# Design review: a nanobody against a stress-response A/B barrel protein

Target, a stress-response A/B barrel domain-containing protein from Betaproteobacteria: MFVHLVLIRLKTGITRADPRVPAWEAKFAALKHECAGIVRFECGWNVTDRPIAYDFGIDMAFATHADLVAYGPHPAHQEVVALLREIAEWVICDYEAPDA

Starting nanobody: EVQLVESGGGLVQPGGSLRLSCAASGRGFSSLDMAWFRQAPGQEREFVAGILWENDRTLYADSVRGRFTNSRDNSKNTLYLQMNSLRAEDTAVYYCAAGYLESPSEIYRPEWFAYWGQGTLVTVSS

Predicted starting complex, target first:
């Protein structure tokens, strides 16, 4: 399977009280049912106050490399990106792992 | 939800000029990352020019830098490619592409764009 890890950090001055944050969360959560090949869909807010910690983590996995690649330009994912890039920055690590 | 229509292609002599247009429909035109790709027979689509949503930063392939100018008019929802000093190797079908890219480096690769036009043919020939 193909793991898609994302670490998200809110931009300076943006908190979870900003209404764009829950709007993004709702759009992101819907992707589980709108995109093909998702075999794991886990995420959550940071629960520590460490200086190096990001604010939100995404742990997704896809059945095939083709499903992972198709996720990027998928229209539903693109709408999620359009919301996220106004409020946050993020980094990605994509890697192959044994099937579960 | 975004539809793109290219126009302005045609036959032109070497050294000539053409202006391509890409009319977009749908909302959020100024929030799109947009690019021009071209494809010659037997070749893969190659990046020509791009414009990023953030600050309208423009990017060019080395082969067209100084000859082509990429710009957009948000009031008309239109992307433009001004092509000057055209050469035979510029002959291709030119495609307009759009999407919401996760990073600036994605603009160079066709697989990261969600929306595509049907293309417009540019032929540079004597």
């Amino acid at each position: 399977m193909f793991v898609h890890l994302v670490l998200i950090r809110l931009k300076t001055g943006i908190t979870r009280a900003d209404p764009r944050v829950p709007a993004w969360e709702a759009k992101f959560a819907a992707l589980k049912h709108e995109c093909a090949g998702i075999v794991r869909f886990e995420c959550g807010w940071n629960v520590t106050d460490r200086p190096i910690a990001y604010d939100f983590g995404i742990d997704m996995a896809f059945a095939t490399h083709a499903d992972l690649v198709a996720y990027g330009p998928h229209p539903a994912h693109q709408e999620v990106v359009a919301l996220l890039r106004e409020i946050a920055e993020w980094v990605i690590c994509d890697y192959e792992a044994p099937d579960a | 939800e975004v539809q793109l229509v290219e126009s302005g292609g045609g036959l032109v002599q070497p050294g000539g000029s053409l202006r391509l247009s890409c009319a977009a429909s749908g909302r959020g035109f100024s929030s799109l990352d947009m690019a021009w790709f071209r494809q010659a027979p037997g070749q893969e689509r190659e990046f020509v020019a791009g414009i990023l949503w953030e600050n309208d930063r423009t990017l060019y392939a080395d082969s067209v830098r100084g000859r082509f100018t990429n710009s957009r008019d948000n009031s008309k929802n239109t992307l433009y490619l001004q092509m000057n000093s055209l050469r035979a190797e510029d002959t291709a079908v030119y495609y307009c592409a759009a999407g919401y890219l996760e990073s600036p480096s994605e603009i160079y690769r066709p697989e990261w764009f969600a929306y595509w036009g049907q293309g417009t043919l540019v032929t540079v020939s004597s």

The starting site was mostly helical. Binder Y100 in CDR3 lay against target Q78, V81, A82 and R85, while binder E102 reached target H77, V81 and the strand residue W90. Target R85 also met binder S31, D33 and W53.

Numbering is sequential along each chain, and all substitutions are in the binder. The structures and binding effects are computed estimates that experiments would have to confirm.

## Trial 1

Predicted binding by the L32Y+L101Y variant fell far behind that of the starting design. Both leucines had only grazed target R85, yet no reliable complex emerged with tyrosines. The larger rings may have disturbed the packing of CDR1 and CDR3.

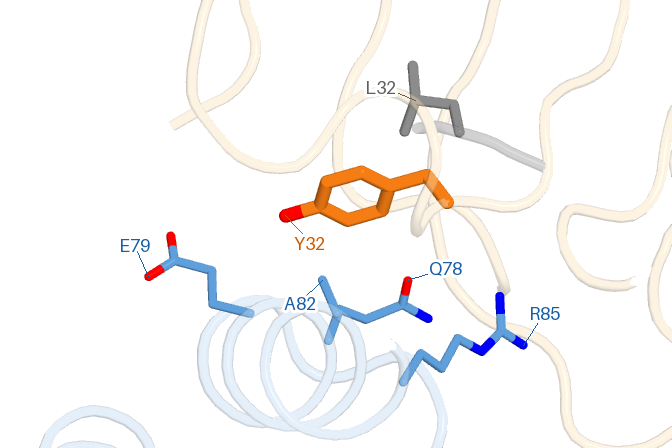
L32Y is shown with the old side chain gray, the new one orange, and target Q78, E79, A82 and R85 blue. These views use one predicted model apiece and draw its polar contacts as dashes; a bond that most other predictions lack is treated as absent in the text.

## Trial 2

Variant S31K+G99N+Y100G behaved in the model as a severely compromised binder, with no dependable placement. Glycine removed the ring that had covered the target helix from Q78 to R85, a plausible cause, although the other substitutions may have contributed.

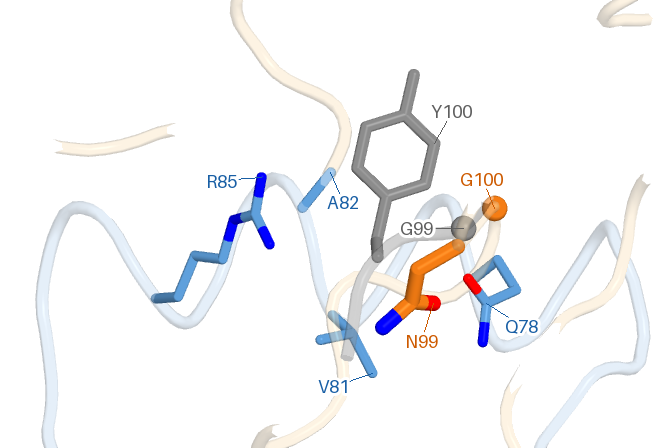
Y100G and G99N are overlaid on the earlier pose with target Q78, V81, A82 and R85.

## Trial 3

By the model's reckoning, Y100I+L101I+Y115K bound about as well as the starting design, which remained the current lead. Binder I100 kept the tyrosine's packing partners and backbone hydrogen bond, suggesting that a ring was dispensable. Target Q78 gained a backbone hydrogen bond with binder W112 but lost contact with binder A114.

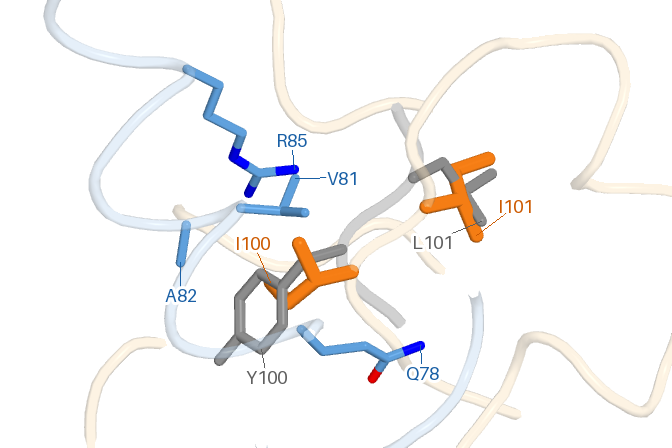
Y100I and L101I appear with target Q78, V81, A82 and R85.

## Trial 4

Under D33H+E111R+F113Y, predicted binding was badly impaired, and the complex became uncertain. Histidine removed the negative charge paired with target R85, which may have been costly. Binder E111 and F113 had only brushed target P73.

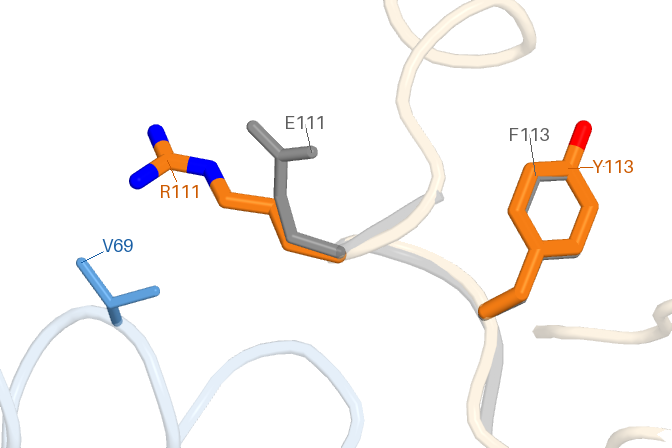
E111R and F113Y are overlaid on the earlier pose with target V69.

## Trial 5

Modelled binding by S31M+Y100R trailed the current lead's by a wide margin, without a trustworthy pose. Both original residues had contacted target R85. Arginine at 100 would bring a like charge beside it and probably suit the nonpolar target V81 and A82 poorly.

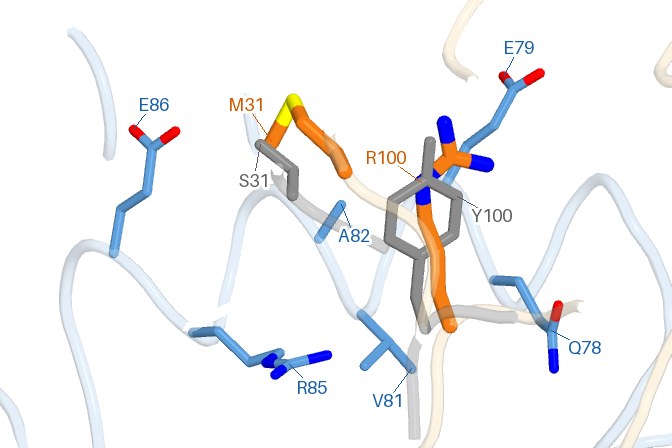
Y100R and S31M appear with target Q78, V81, A82, R85 and E86.

## Trial 6

Variant D33G+Y100R+A114V was predicted to be a much poorer binder and could not be placed reliably. It removed the salt bridge to target R85, again put positive charge nearby, and enlarged the alanine resting on target Q78. Any of these could have hurt.

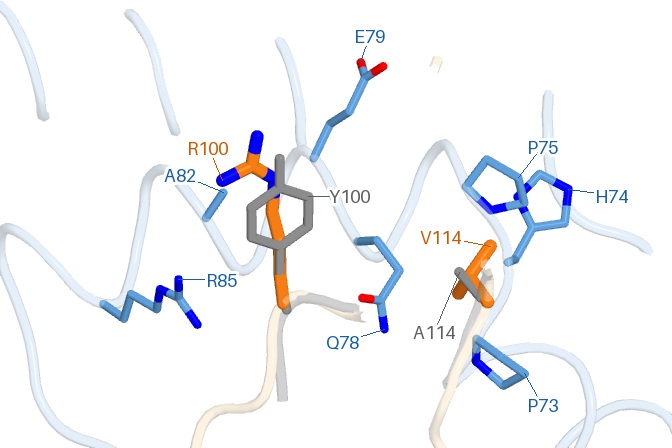
Y100R and A114V are overlaid on the earlier pose with target P73, Q78, A82 and R85.

## Trial 7

The model rated S31P+G99Q+Y100F far weaker than the current lead and found no convincing complex. Phenylalanine retained the ring at 100, so loop shape may have been the problem. Proline constrains a backbone that had hydrogen-bonded to target R85, and glutamine needs more room than glycine.

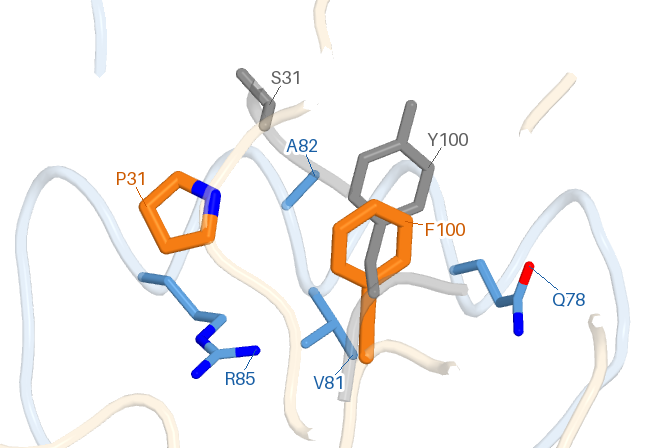
Y100F and S31P appear with target Q78, V81, A82 and R85.

## Trial 8

Under R57T+Y100L+Y115W, predicted binding improved, and the variant became the current lead. Binder L100 kept the tyrosine's helix contacts, W115 settled against target Q78, and position 57 stayed off the interface. Binder L101 gained a backbone hydrogen bond to target R85, while binder E102 and E111 reached target I92 and V69, respectively. The smaller leucine may have let CDR3 seat more closely, though its effect was not isolated.

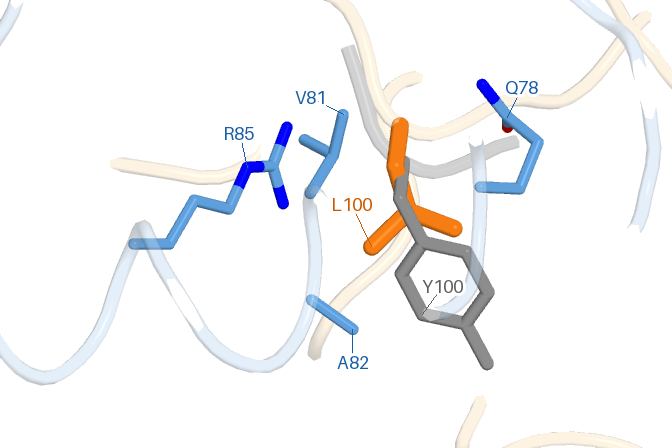
Y100L appears with target Q78, V81, A82 and R85.

## Trial 9

Computed binding by S31E+E54K surpassed that of the current lead, and both substitutions were carried forward. The contacts did not explain the gain. Binder E31 kept the backbone hydrogen bond to target R85 but approached the like-charged target E86, and binder K54 made no lasting contact.

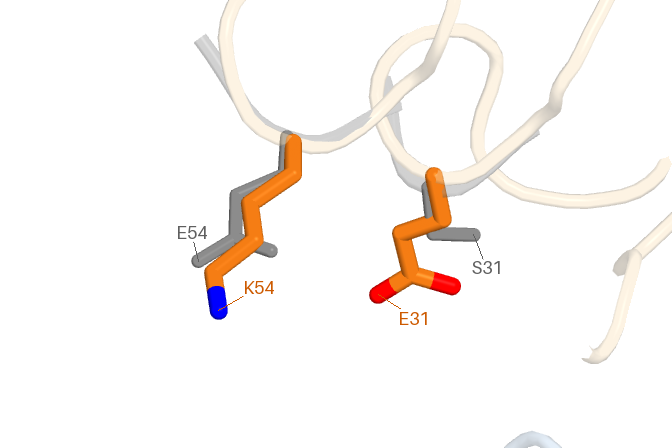
S31E and E54K appear with no target residue close enough to draw.

## Trial 10

Variant L100M+E111Q+F113I behaved computationally as a compromised binder. Methionine packed against target E79 in place of V81, glutamine lost target V69, and position 113 remained peripheral. Despite new contacts elsewhere, binder L101 lost its bond to target R85 and binder E102 left target I92, suggesting a less well seated CDR3.

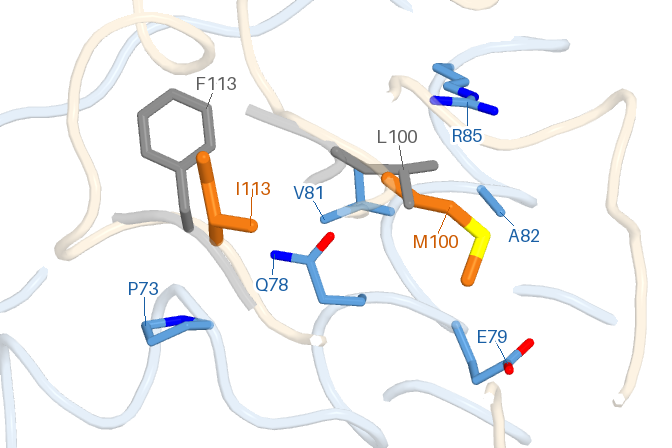
L100M and F113I appear with target P73, Q78, E79, V81, A82 and R85.

## Trial 11

By the model's reckoning, E31T+L100Y was a far weaker binder than the current lead. Both positions kept their backbone hydrogen bonds, but binder L101, E102 and E111 lost the contacts gained in trial 8. This reversal supported the idea that leucine at 100 accommodated the surrounding loop better than tyrosine.

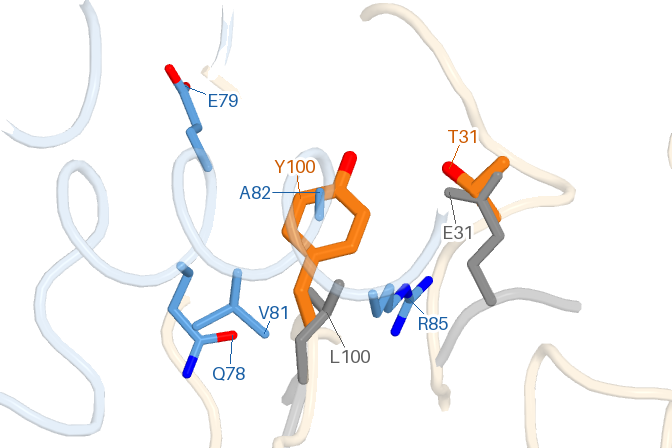
L100Y and E31T appear with target Q78, E79, V81, A82 and R85.

## Trial 12

Under E102D+E111Q+A114V, modelled binding was severely impaired. The shorter aspartate kept its hydrogen bond to target H77 but lost the one to W90, along with packing on H77, V81 and W90. Binder Q111 and V114 retained their positions' contacts, so lost reach at 102 seemed the likeliest cause. Binder W115 also left target Q78, and a new salt bridge from binder K54 to target E89 did not compensate.

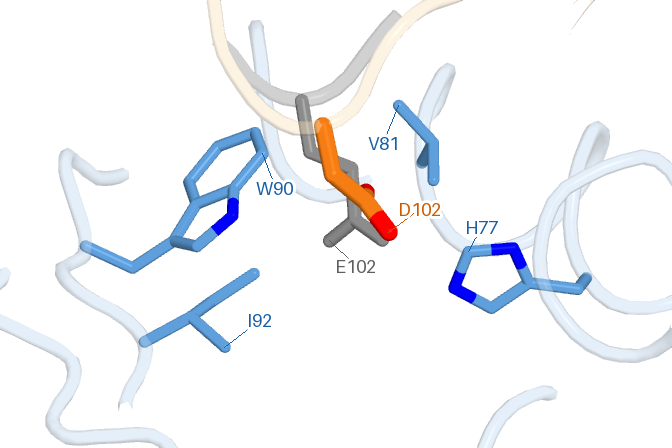
E102D appears with target H77, V81, W90 and I92.

## Trial 13

Predicted binding by R109D+W112Y+F113M exceeded that of the current lead, which it replaced. Binder Y112 stayed on target V69 but gave up G72, while binder D109 and M113 had little or no target contact. Binder E102 gained a hydrogen bond to target H4, exchanged its bond to target W90 for a backbone one, and left target V81. The benefit may therefore have been indirect, and no single substitution could be credited.

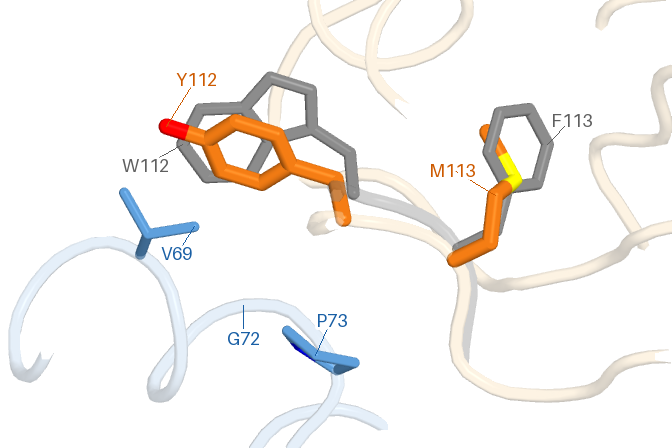
W112Y and F113M appear with target V69, G72 and P73.

## Trial 14

Variant L100I+Y112K+A114G was modelled as a greatly weakened binder with no settled pose. Isoleucine had been tolerated in trial 3, albeit in another background. Suspicion therefore fell more on losing the ring against target V69 and the methyl group against target P73 and Q78.

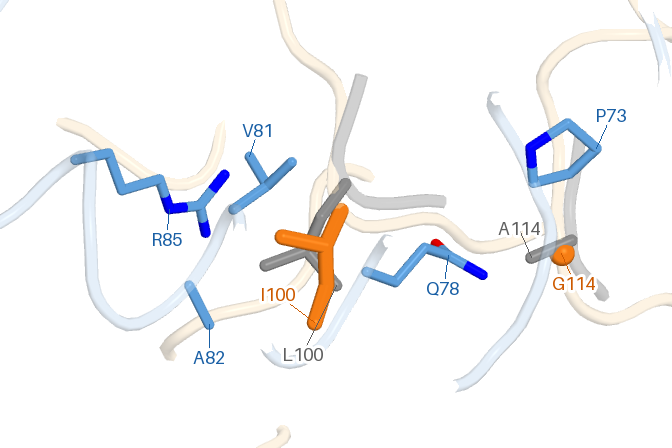
L100I and A114G appear with target P73, Q78, V81, A82 and R85.

## Trial 15

The model judged E31S+E102F about as good as the current lead, which was retained. Serine kept the backbone bond to target R85. Phenylalanine gave up hydrogen bonds to target H4 and H77 but added packing against H4, V6 and V81, so nonpolar contact apparently offset the polar loss.

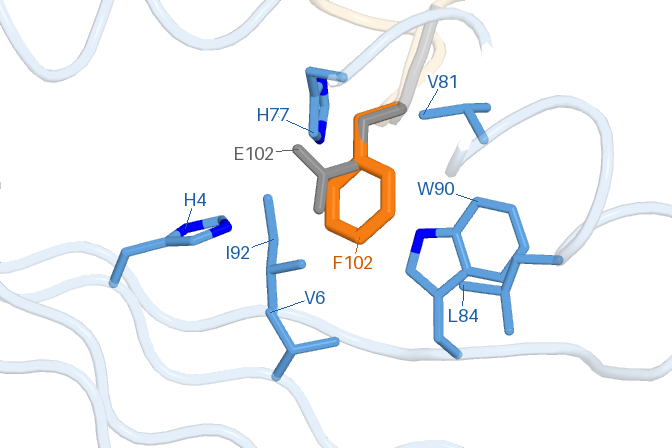
E102F appears with target H4, V6, H77, V81, W90 and I92.

## Trial 16

Under L100Y+E102F+Y112N, expected binding was sharply impaired, leaving no credible complex. Since phenylalanine at 102 had just been tolerated, the bulkier residue at 100 and the loss of the ring against target V69 were likelier causes.

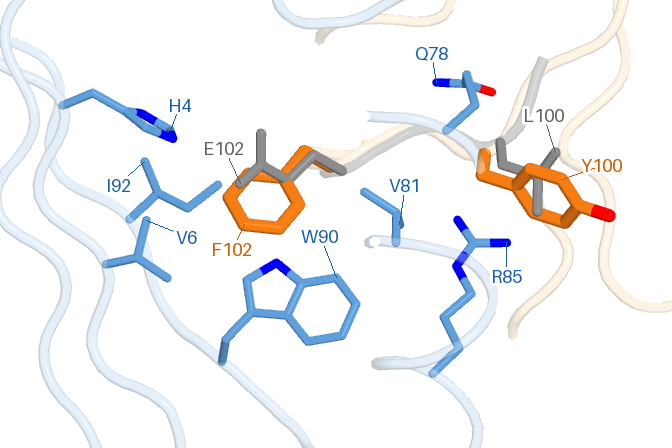
E102F and L100Y appear with target H4, V6, Q78, V81, R85, W90 and I92.

## Trial 17

Predicted binding by L100Y+D109S+Y112W lagged far behind the current lead's. Tyrosine kept the helix contacts and serine stayed clear, but tryptophan rested on target G72 and P73 instead of V69. Binder E102 lost its hydrogen bonds to target H4 and H77 and reverted to its earlier bond with W90, again suggesting that CDR3 had shifted.

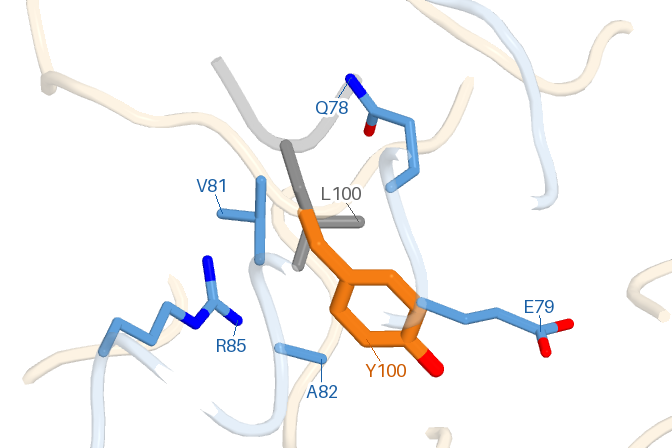
L100Y appears with target Q78, E79, V81, A82 and R85.

## The final design

The best design came from trial 13 and was predicted to bind far better than the start. It carried S31E+E54K+R57T+Y100L+R109D+W112Y+F113M+Y115W.

Final sequence: EVQLVESGGGLVQPGGSLRLSCAASGRGFSELDMAWFRQAPGQEREFVAGILWKNDTTLYADSVRGRFTNSRDNSKNTLYLQMNSLRAEDTAVYYCAAGLLESPSEIYDPEYMAWWGQGTLVTVSS

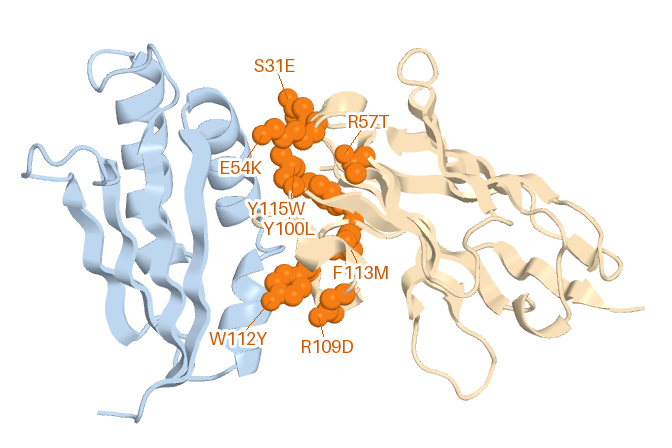
The final complex is shown with the target pale blue, the binder pale orange, and side chains that differ from the start as orange spheres.

## What this target wants

The predictions favored an interface carried by CDR3. Leucine at binder position 100 suited the helical patch of target Q78, V81, A82 and R85. Position 102 appeared to need enough reach to span target H77, W90 and I92, which glutamate or phenylalanine supplied. Binder E111 and an aromatic residue at 112 covered target V69, while the small binder A114 fitted against target P73 and Q78.

Target R85 was held by binder D33 and W53 and by backbone hydrogen bonds with positions 31 and 101. Binder R27 added a salt bridge to target E79.

The predictions disfavored variants with glycine or arginine at 100, a return to tyrosine there, aspartate at 102, or lysine or asparagine at 112. The same held for replacing binder D33 or G99, or enlarging L32 and L101 to tyrosine. Every trial combined substitutions, so these preferences remain inferences.